# Side-chain changes in an antibody Fv against a bacterial leucine-rich repeat variant

The target is a bacterial leucine-rich repeat variant: MGKRKTPEERADEERRYAGASTASSDDEFEPFFTDPNQAIRNVAALNPDASAAVLDRFADDRFWSVRIAVAEHPSTTRETLLRLLETDPRRRGVVHHAARERLEAEGVRFDEDGGIVAE

The starting Fv, with its heavy and light chains each numbered sequentially: VH: EVQLVESGGGLVQPGGSLRLSCAASGFFISVYTIHWVRQAPGKGLEWVASISPYEGTTSYADSVKGRFTISADTSKNTAYLQMNSLRAEDTAVYYCARSPFLPPTPYLKGRGTPIHYWGQGTLVTVSS VL: DIQMTQSPSSLSASVGDRVTITCRASQSISRGLAWYQQKPGKAPKLLIYSASLLQSGVPSRFSGSRSGTDFTLTISSLQPEDFATYYCQQHYSIPLTFGQGTKVEIK

A model of the two together, with the target as the first chain:
């Protein structure tokens, strides 16, 4: 169990949340890729102003919730979505399916085994 | 493919009860917010209830609070709307709908996301 | 609760016309507004969210903009398949609330 947050720690988190939600240039997103708070990274990945490059970096986040935000973001590129897929069928979880659903909406076809049908 | 299929609508008398089901396929409901949205004949859209199974949280419109219960069975990938004490004004097409995942944080508490997917709807008629 | 006031309630237009629909929030909702299209007997379809972001697969003739608490959906050149009812919806906070709808009809 963690310690109760001080008023100063709480205020700092609120500032970082606000920064994540209002960032608009790629440089303004830089501190959020390594923010220790997964929820702050998630807010940054949900930011409508996040560019394709920013989202590609968040695609490497260790937490599935951040990676789902990337898969669902309209600025995320097809290349980034492809990297979110899981090749091992036994490991296909919520991130894989979110990325697949987005790829299907963009015209990518999948076979019965979950593989991409080449065009 | 994402699909949401509602069932359980029908004709019911005032004061009666009805349970709607929303069977989901192509995704895991456990990590998304599922809504019920209704539309009275010839009228606009009204949000009714939401469930976020990941958080175990529910929300209700004031017009249904205390009478309706939204729930989910993640093992069946199905959401439900239990409707009790039904009134004529509850007559509507009831849509099941999915929003994108929204992480549970104090900063986003009470926030919503757009509704990406809608089912076909099921008609509930409350009439004597 | 956040009230969404949509106007006009209906409009008549011809193929090729530029169509503008407006929606006003009763308080700040930041960019938390979506636009839906609904055809008779069908479920709503998401067009735009976060005020201006186009949903995947939606034609580029649809656009959204925000000025404060005033939001606009624009169809730059109306097509036959665009005759429908359009709803705005704030997705900023629970309870989620919708505008009353705008029916776009053939002139």
């Amino acid at each position: 169990m963690g310690k109760r947050k001080t008023p100063e720690e709480r205020a700092d988190e609120e500032r970082r949340y606000a920064g994540a939600s209002t960032a608009s240039s790629d440089d303004e997103f830089e501190p959020f890729f390594t923010d220790p708070n997964q929820a702050i990274r998630n807010v940054a990945a949900l930011n409508p102003d996040a560019s394709a490059a920013v989202l590609d970096r968040f695609a490497d986040d260790r937490f599935w919730s951040v990676r789902i935000a990337v898969a669902e973001h309209p600025s995320t590129t097809r290349e980034t979505l492809l990297r979110l897929l899981e090749t091992d069928p036994r490991r296909r979880g919520v991130v894989h399916h979110a990325a697949r659903e987005r790829l299907e909406a963009e015209g990518v076809r999948f076979d019965e085994d979950g593989g991409i049908v080449a065009e | 493919e994402v699909q949401l299929v509602e069932s359980g609508g029908g004709l019911v008398q005032p004061g009666g009860s009805l349970r709607l089901s929303c069977a989901a396929s192509g995704f895991f409901i456990s990590v998304y917010t599922i809504h019920w949205v209704r539309q009275a004949p010839g009228k606009g859209l009204e949000w009714v209830a939401s469930i976020s199974p990941y958080e175990g949280t529910t929300s209700y419109a004031d017009s249904v609070k205390g009478r309706f219960t939204i729930s989910a069975d993640t093992s069946k990938n199905t959401a439900y709307l239990q409707m009790n004490s039904l009134r004529a004004e509850d007559t509507a097409v009831y849509y099941c709908a999915r929003s994108p995942f929204l992480p549970p944080t104090p900063y986003l508490k009470g926030r919503g996301t757009p509704i990406h997917y809608w089912g076909q709807g099921t008609l509930v008629t409350v009439s004597s | 609760d956040i009230q969404m006031t949509q106007s006009p309630s209906s409009l008549s237009a011809s193929v090729g016309d530029r169509v503008t629909i407006t929606c006003r929030a009763s308080q700040s909702i930041s960019r938390g507004l979506a636009w839906y299209q609904q055809k008779p007997g069908k479920a709503p379809k998401l067009l735009i969210y976060s005020a201006s972001l186009l949903q995947s697969g939606v034609p580029s003739r649809f656009s959204g903009s925000r000025s404060g608490t005033d939001f606009t959906l624009t169809i730059s050149s109306l097509q036959p398949e665009d005759f429908a009812t359009y709803y705005c919806q704030q997705h900023y906070s629970i309870p989620l609330t919708f505008g009353q709808g705008t029916k776009v009809e053939i002139k």

All structures and binding outcomes here are predictions, with no experimental measurement behind them.

## Heavy Tyr32→Asn + light Ser50→Glu

Heavy Tyr32→Asn + light Ser50→Glu is computed to be strongly negative for binding compared with its parent, the starting design. In the parent, heavy Tyr32 in CDR-H1 hydrogen-bonds to target Glu72, and light Ser50 in CDR-L2 rests against target Pro48.

The variant cannot be placed reliably on the target. Asparagine may be too short to stand in for tyrosine, and glutamate may be unwelcome near target Asp49, but the two effects cannot be separated. Neither change is kept.

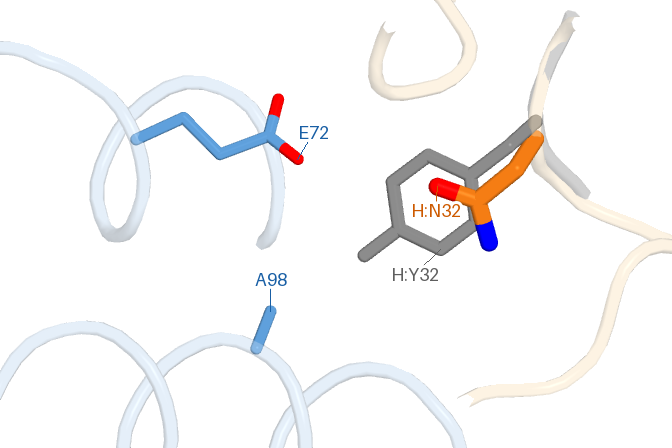
Heavy Tyr32→Asn is laid onto the parent's pose near target Glu72 and Ala98, with the old side chain gray, the new one orange and target residues blue. Each close-up shows one of several predicted models, with close polar atoms joined by dashes; only those that persist from model to model count as bonds in the text.

## Heavy His116→Arg

Versus the parent, the heavy His116→Arg variant is predicted to be much the stronger binder. The histidine, in CDR-H3, has no lasting contact with the target, whereas arginine just reaches target Glu72. Neighboring heavy Tyr117 gains a hydrogen bond to target Glu101. Meanwhile, heavy Tyr32 loses its hydrogen bond to target Glu72, and light Leu53 leaves target Pro74.

A longer, positively charged side chain plausibly suits this acidic patch, although so faint a contact hardly explains the whole gain. This variant becomes the parent.

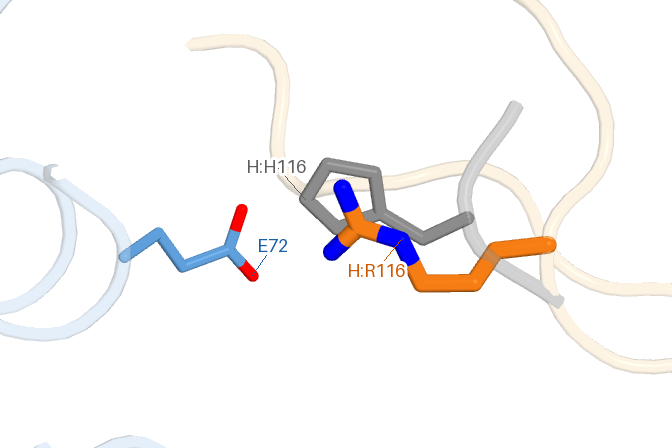
Heavy His116→Arg is shown with target Glu72.

## Heavy Tyr32→Ile + heavy Pro103→Leu

When heavy Tyr32→Ile + Pro103→Leu is applied, binding is expected to weaken sharply. In the parent, heavy Tyr32 grazes target Ile68, Glu72, Ala98 and Glu101, while heavy Pro103 in CDR-H3 lies against target Asn42 and Leu46.

No dependable pose emerges for the variant. Both replacements are hydrophobic, but one removes an aromatic ring and the other a backbone constraint, and either could be responsible. The parent stands.

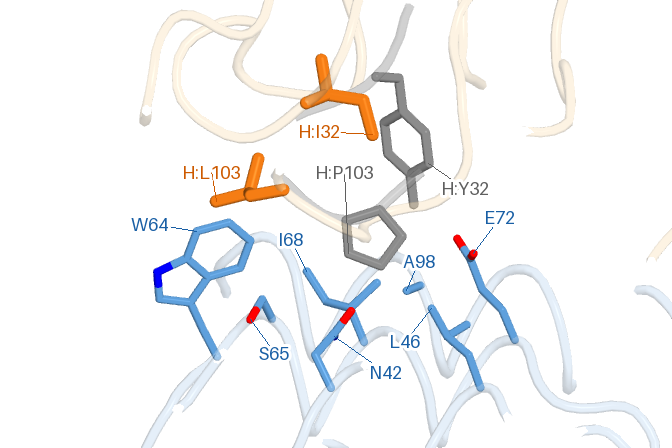
Heavy Tyr32→Ile + Pro103→Leu is shown with target residues including Asn42, Leu46, Ile68 and Glu72.

## Heavy Tyr107→Ile

Modeled binding after heavy Tyr107→Ile moves neither appreciably up nor down. The parent's tyrosine, in CDR-H3, sits against target Tyr17. Isoleucine preserves that contact and adds target Val43, which suggests that nonpolar bulk serves here about as well as an aromatic ring. The change is not carried forward.

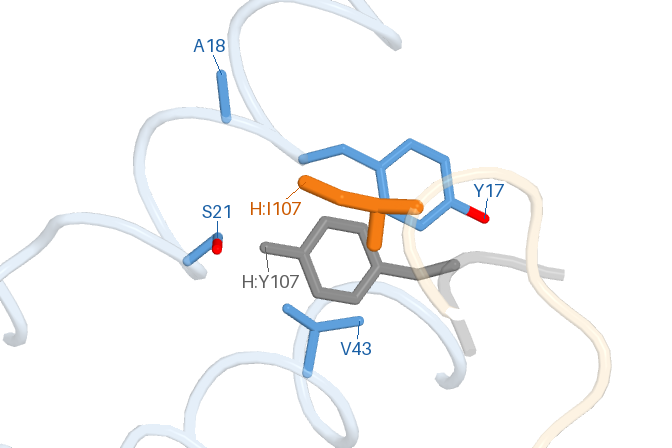
Heavy Tyr107→Ile is shown with target Tyr17, Ala18, Ser21 and Val43, with the parent laid onto the variant's pose.

## Heavy Arg111→Pro + light Gly32→Asp

The computed effect of heavy Arg111→Pro + light Gly32→Asp is positive for binding. Neither position, in CDR-H3 and CDR-L1 respectively, holds a steady contact before or after. Elsewhere in CDR-H3, heavy Pro100 now meets target Glu72, heavy Pro103 meets target Ala39, and heavy Pro106 meets target Tyr17. Heavy Phe28 loses contact with target His97.

The benefit therefore appears indirect. Introducing proline and replacing glycine both restrict a backbone and might settle the loops, but neither change can be credited alone. Both pass into the new parent.

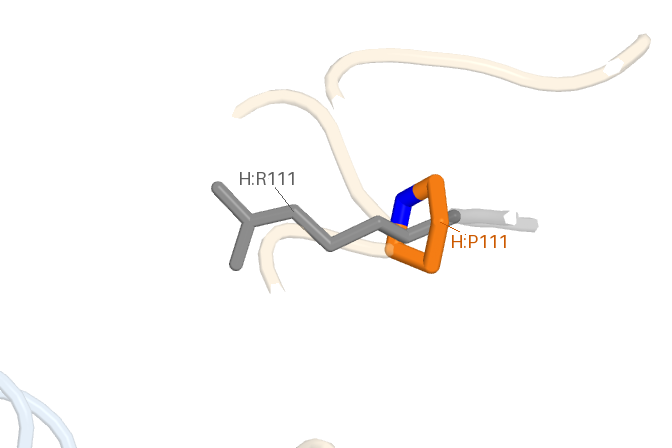
Heavy Arg111→Pro is shown, with no target residue near enough to draw.

## Heavy Gly26→Arg

The heavy Gly26→Arg variant is predicted to bind about as well as the parent. The glycine, in CDR-H1, only brushes target Glu101. Arginine ends up close to the like charge of target Arg100, where repulsion may cancel any attraction to nearby glutamates. Glycine stays.

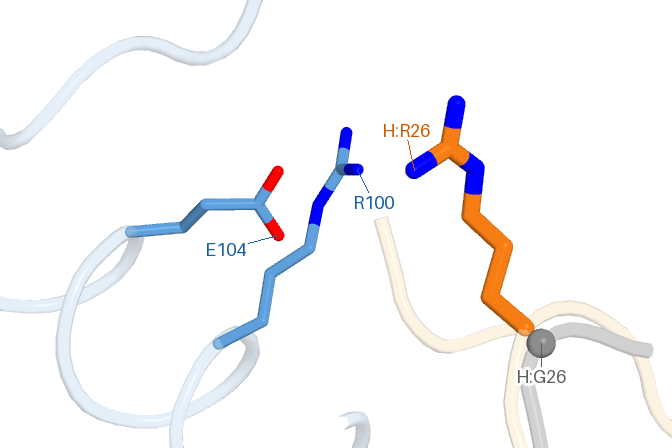
Heavy Gly26→Arg is shown with target Arg100 and Glu104.

## Heavy Pro100→Leu

With heavy Pro100→Leu, the hold on the target is expected to strengthen. Leucine lies against target Glu72, as proline does at this CDR-H3 position. The new contacts form around it: heavy Tyr32 settles onto target Ile68, and heavy Arg116 onto target Glu72.

The larger, more flexible leucine may fill the space beside this target helix better and help other side chains seat. The variant becomes the parent.

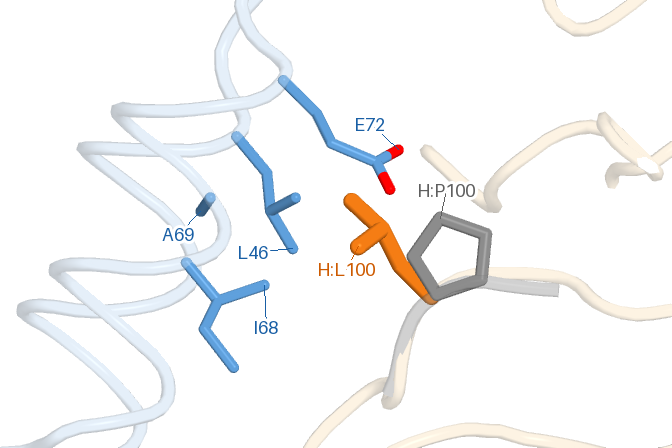
Heavy Pro100→Leu is shown with target Leu46, Ile68, Ala69 and Glu72.

## Heavy Tyr32→Phe

After heavy Tyr32→Phe, predicted binding moves steeply downward. Tyrosine rests on target Ile68, but phenylalanine finds no stable contact, and the backbone hydrogen bond from heavy Pro104 to target Tyr17 also disappears.

Only a hydroxyl is removed, so that group may help position the ring. It makes no evident hydrogen bond to the target in this parent, however, and the contacts do not fully explain the loss. Tyrosine is retained.

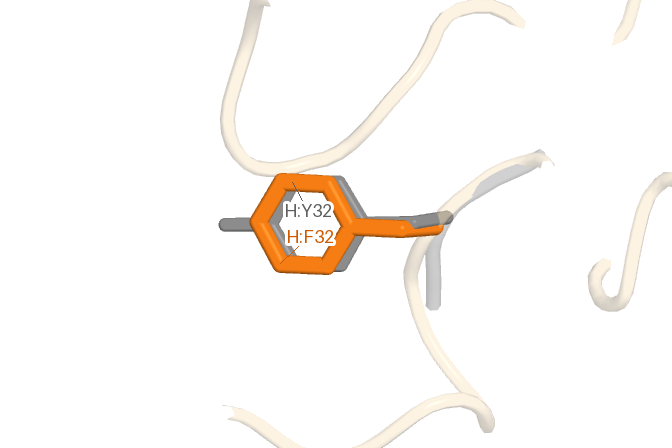
Heavy Tyr32→Phe is shown with the parent laid onto the variant's pose and no target residue near enough to draw.

## Heavy Pro103→Leu

On its own, heavy Pro103→Leu is computed to be strongly negative for binding. Proline nestles against target Ala39, Asn42 and Leu46, whereas the leucine variant has no reliable placement.

This helical surface probably favors the compact ring, the backbone shape it imposes, or both. The same substitution helps at heavy position 100, so each proline must be judged in its own setting. The parent is unchanged.

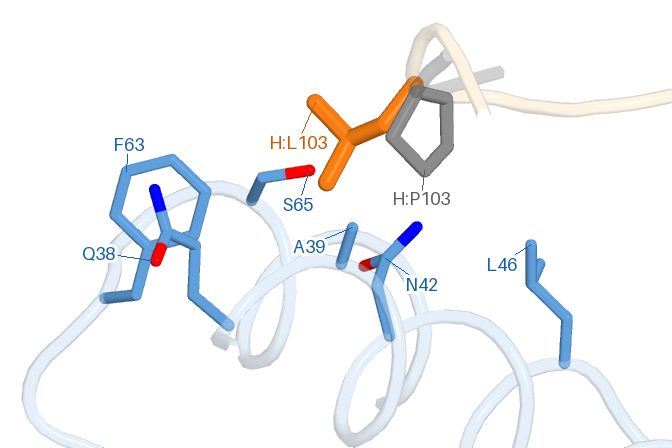
Heavy Pro103→Leu is shown with target residues including Ala39, Asn42 and Leu46.

## Heavy Phe101→Leu

Versus the parent, the heavy Phe101→Leu variant is predicted to be a far weaker binder. This CDR-H3 phenylalanine presses against target Trp64 and Ser65, and with leucine the bound arrangement becomes uncertain. Leucine remains hydrophobic but lacks the broad, flat ring that likely suits the tryptophan. Phenylalanine stays.

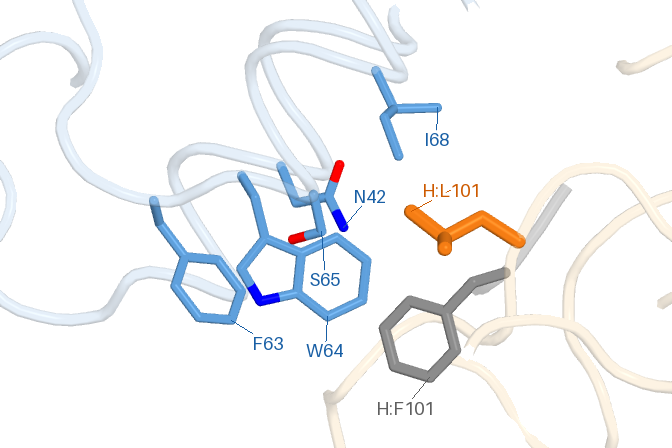
Heavy Phe101→Leu is shown with target residues including Trp64, Ser65 and Ile68.

## Heavy Tyr32→Phe + light Tyr49→Phe

When heavy Tyr32→Phe + light Tyr49→Phe is applied, binding is expected to weaken. Both rings keep their partners, target Ile68 for heavy position 32 and target Pro74 for light position 49 in the framework.

Other contacts shift. Heavy Phe28 gains target His97, heavy Thr113 gains target Leu46, and light Arg31 hydrogen-bonds to the backbone of target Ser21. Heavy Pro104 and Pro106 lose their interactions with target Tyr17, and heavy Tyr117 loses its hydrogen bond to target Glu101. The losses seem to outweigh the gains, though the setback is milder than with heavy Tyr32→Phe alone. Neither change is kept.

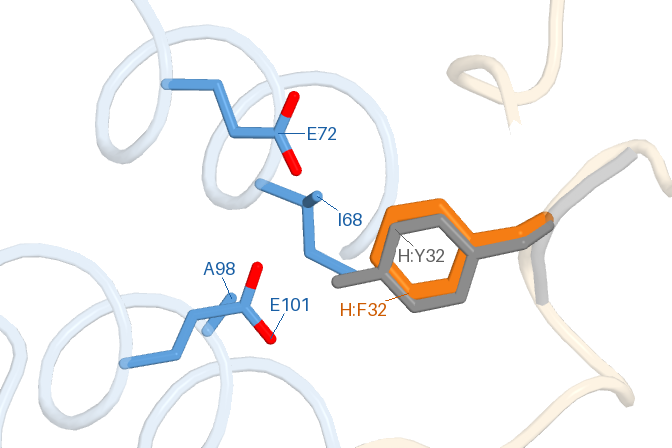
Heavy Tyr32→Phe is shown with target Ile68, Glu72, Ala98 and Glu101.

## Heavy Tyr32→Arg

Modeled binding after heavy Tyr32→Arg falls far below the parent's. The ring that lies on target Ile68 is gone, and no trustworthy pose is found. Despite the nearby target Glu72 and Glu101, positive charge apparently cannot replace tyrosine's combination of ring and hydroxyl. The parent stands.

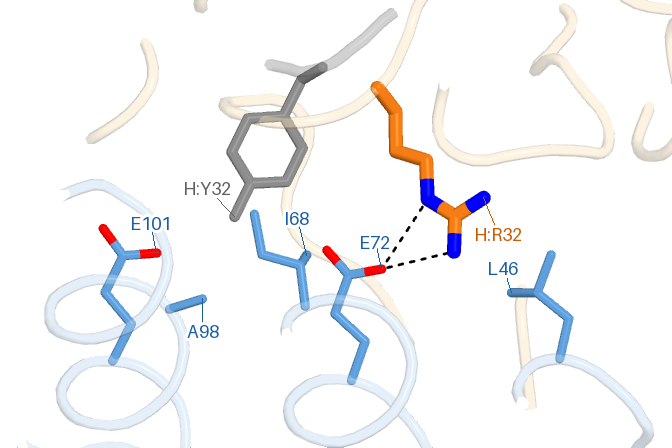
Heavy Tyr32→Arg is shown with target residues including Ile68, Glu72 and Glu101.

## Heavy Pro104→Ile

The computed outcome of heavy Pro104→Ile is strongly negative for binding. In the parent, the backbone of this CDR-H3 proline hydrogen-bonds to target Tyr17; the variant cannot be positioned with confidence. Isoleucine has the same backbone carbonyl, so the cause may be an altered loop shape or crowding by its branched side chain. Proline is retained.

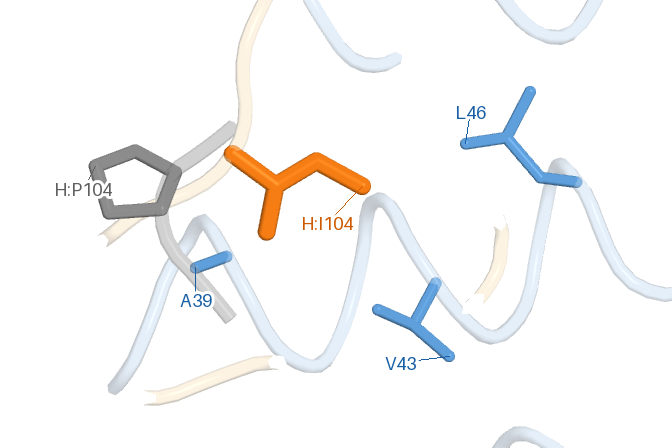
Heavy Pro104→Ile is shown with target Ala39, Val43 and Leu46.

## Heavy Tyr54→Phe

The heavy Tyr54→Phe variant is predicted to be about as good a binder as the parent. Either ring at this CDR-H2 position leans on target Trp64, and the variant adds a contact between heavy Thr113 and target Leu46. The hydroxyl seems dispensable here, but the change is not adopted.

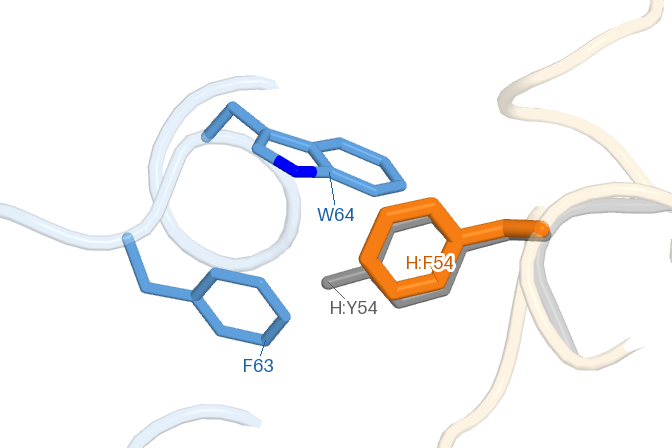
Heavy Tyr54→Phe is shown with target Phe63 and Trp64.

## The resulting design and the target's preferences

The best design carries heavy Pro100→Leu + Arg111→Pro + His116→Arg and light Gly32→Asp. Its interface is modeled with confidence, and it is predicted to bind far better than the starting Fv.

Its sequence: VH: EVQLVESGGGLVQPGGSLRLSCAASGFFISVYTIHWVRQAPGKGLEWVASISPYEGTTSYADSVKGRFTISADTSKNTAYLQMNSLRAEDTAVYYCARSLFLPPTPYLKGPGTPIRYWGQGTLVTVSS VL: DIQMTQSPSSLSASVGDRVTITCRASQSISRDLAWYQQKPGKAPKLLIYSASLLQSGVPSRFSGSRSGTDFTLTISSLQPEDFATYYCQQHYSIPLTFGQGTKVEIK

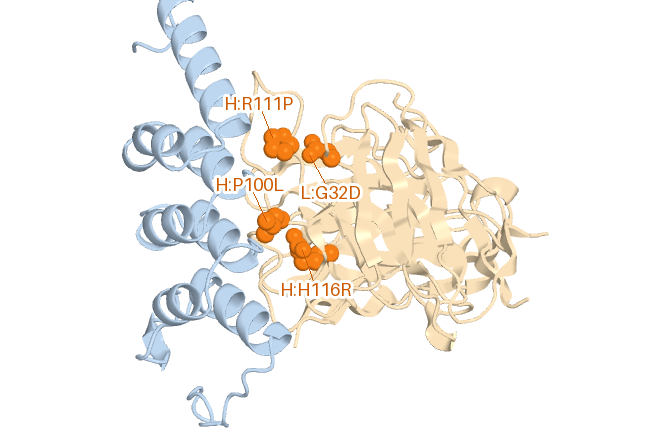
The whole final complex is shown with the target pale blue, the binder pale orange and side chains that differ from the start as orange spheres.

The predictions favor well-placed positive charge facing target Glu72 and Glu101. In the final complex, heavy Arg98 forms salt bridges with both, and heavy Arg116 with Glu72. Leucine is preferred over proline at heavy 100, beside the same patch.

They also favor tyrosine at heavy 32 against target Ile68, phenylalanine at heavy 101 against target Trp64, and prolines at heavy 103 and 104. Heavy Pro111 and light Asp32 help as a pair, without steady contacts of their own. Heavy 54 tolerates phenylalanine and heavy 107 isoleucine, while arginine at heavy 26, beside target Arg100, brings no predicted gain.

The changes to avoid, on these predictions, are those that remove the ring or hydroxyl of heavy Tyr32, or put branched aliphatic side chains at heavy 101, 103 or 104.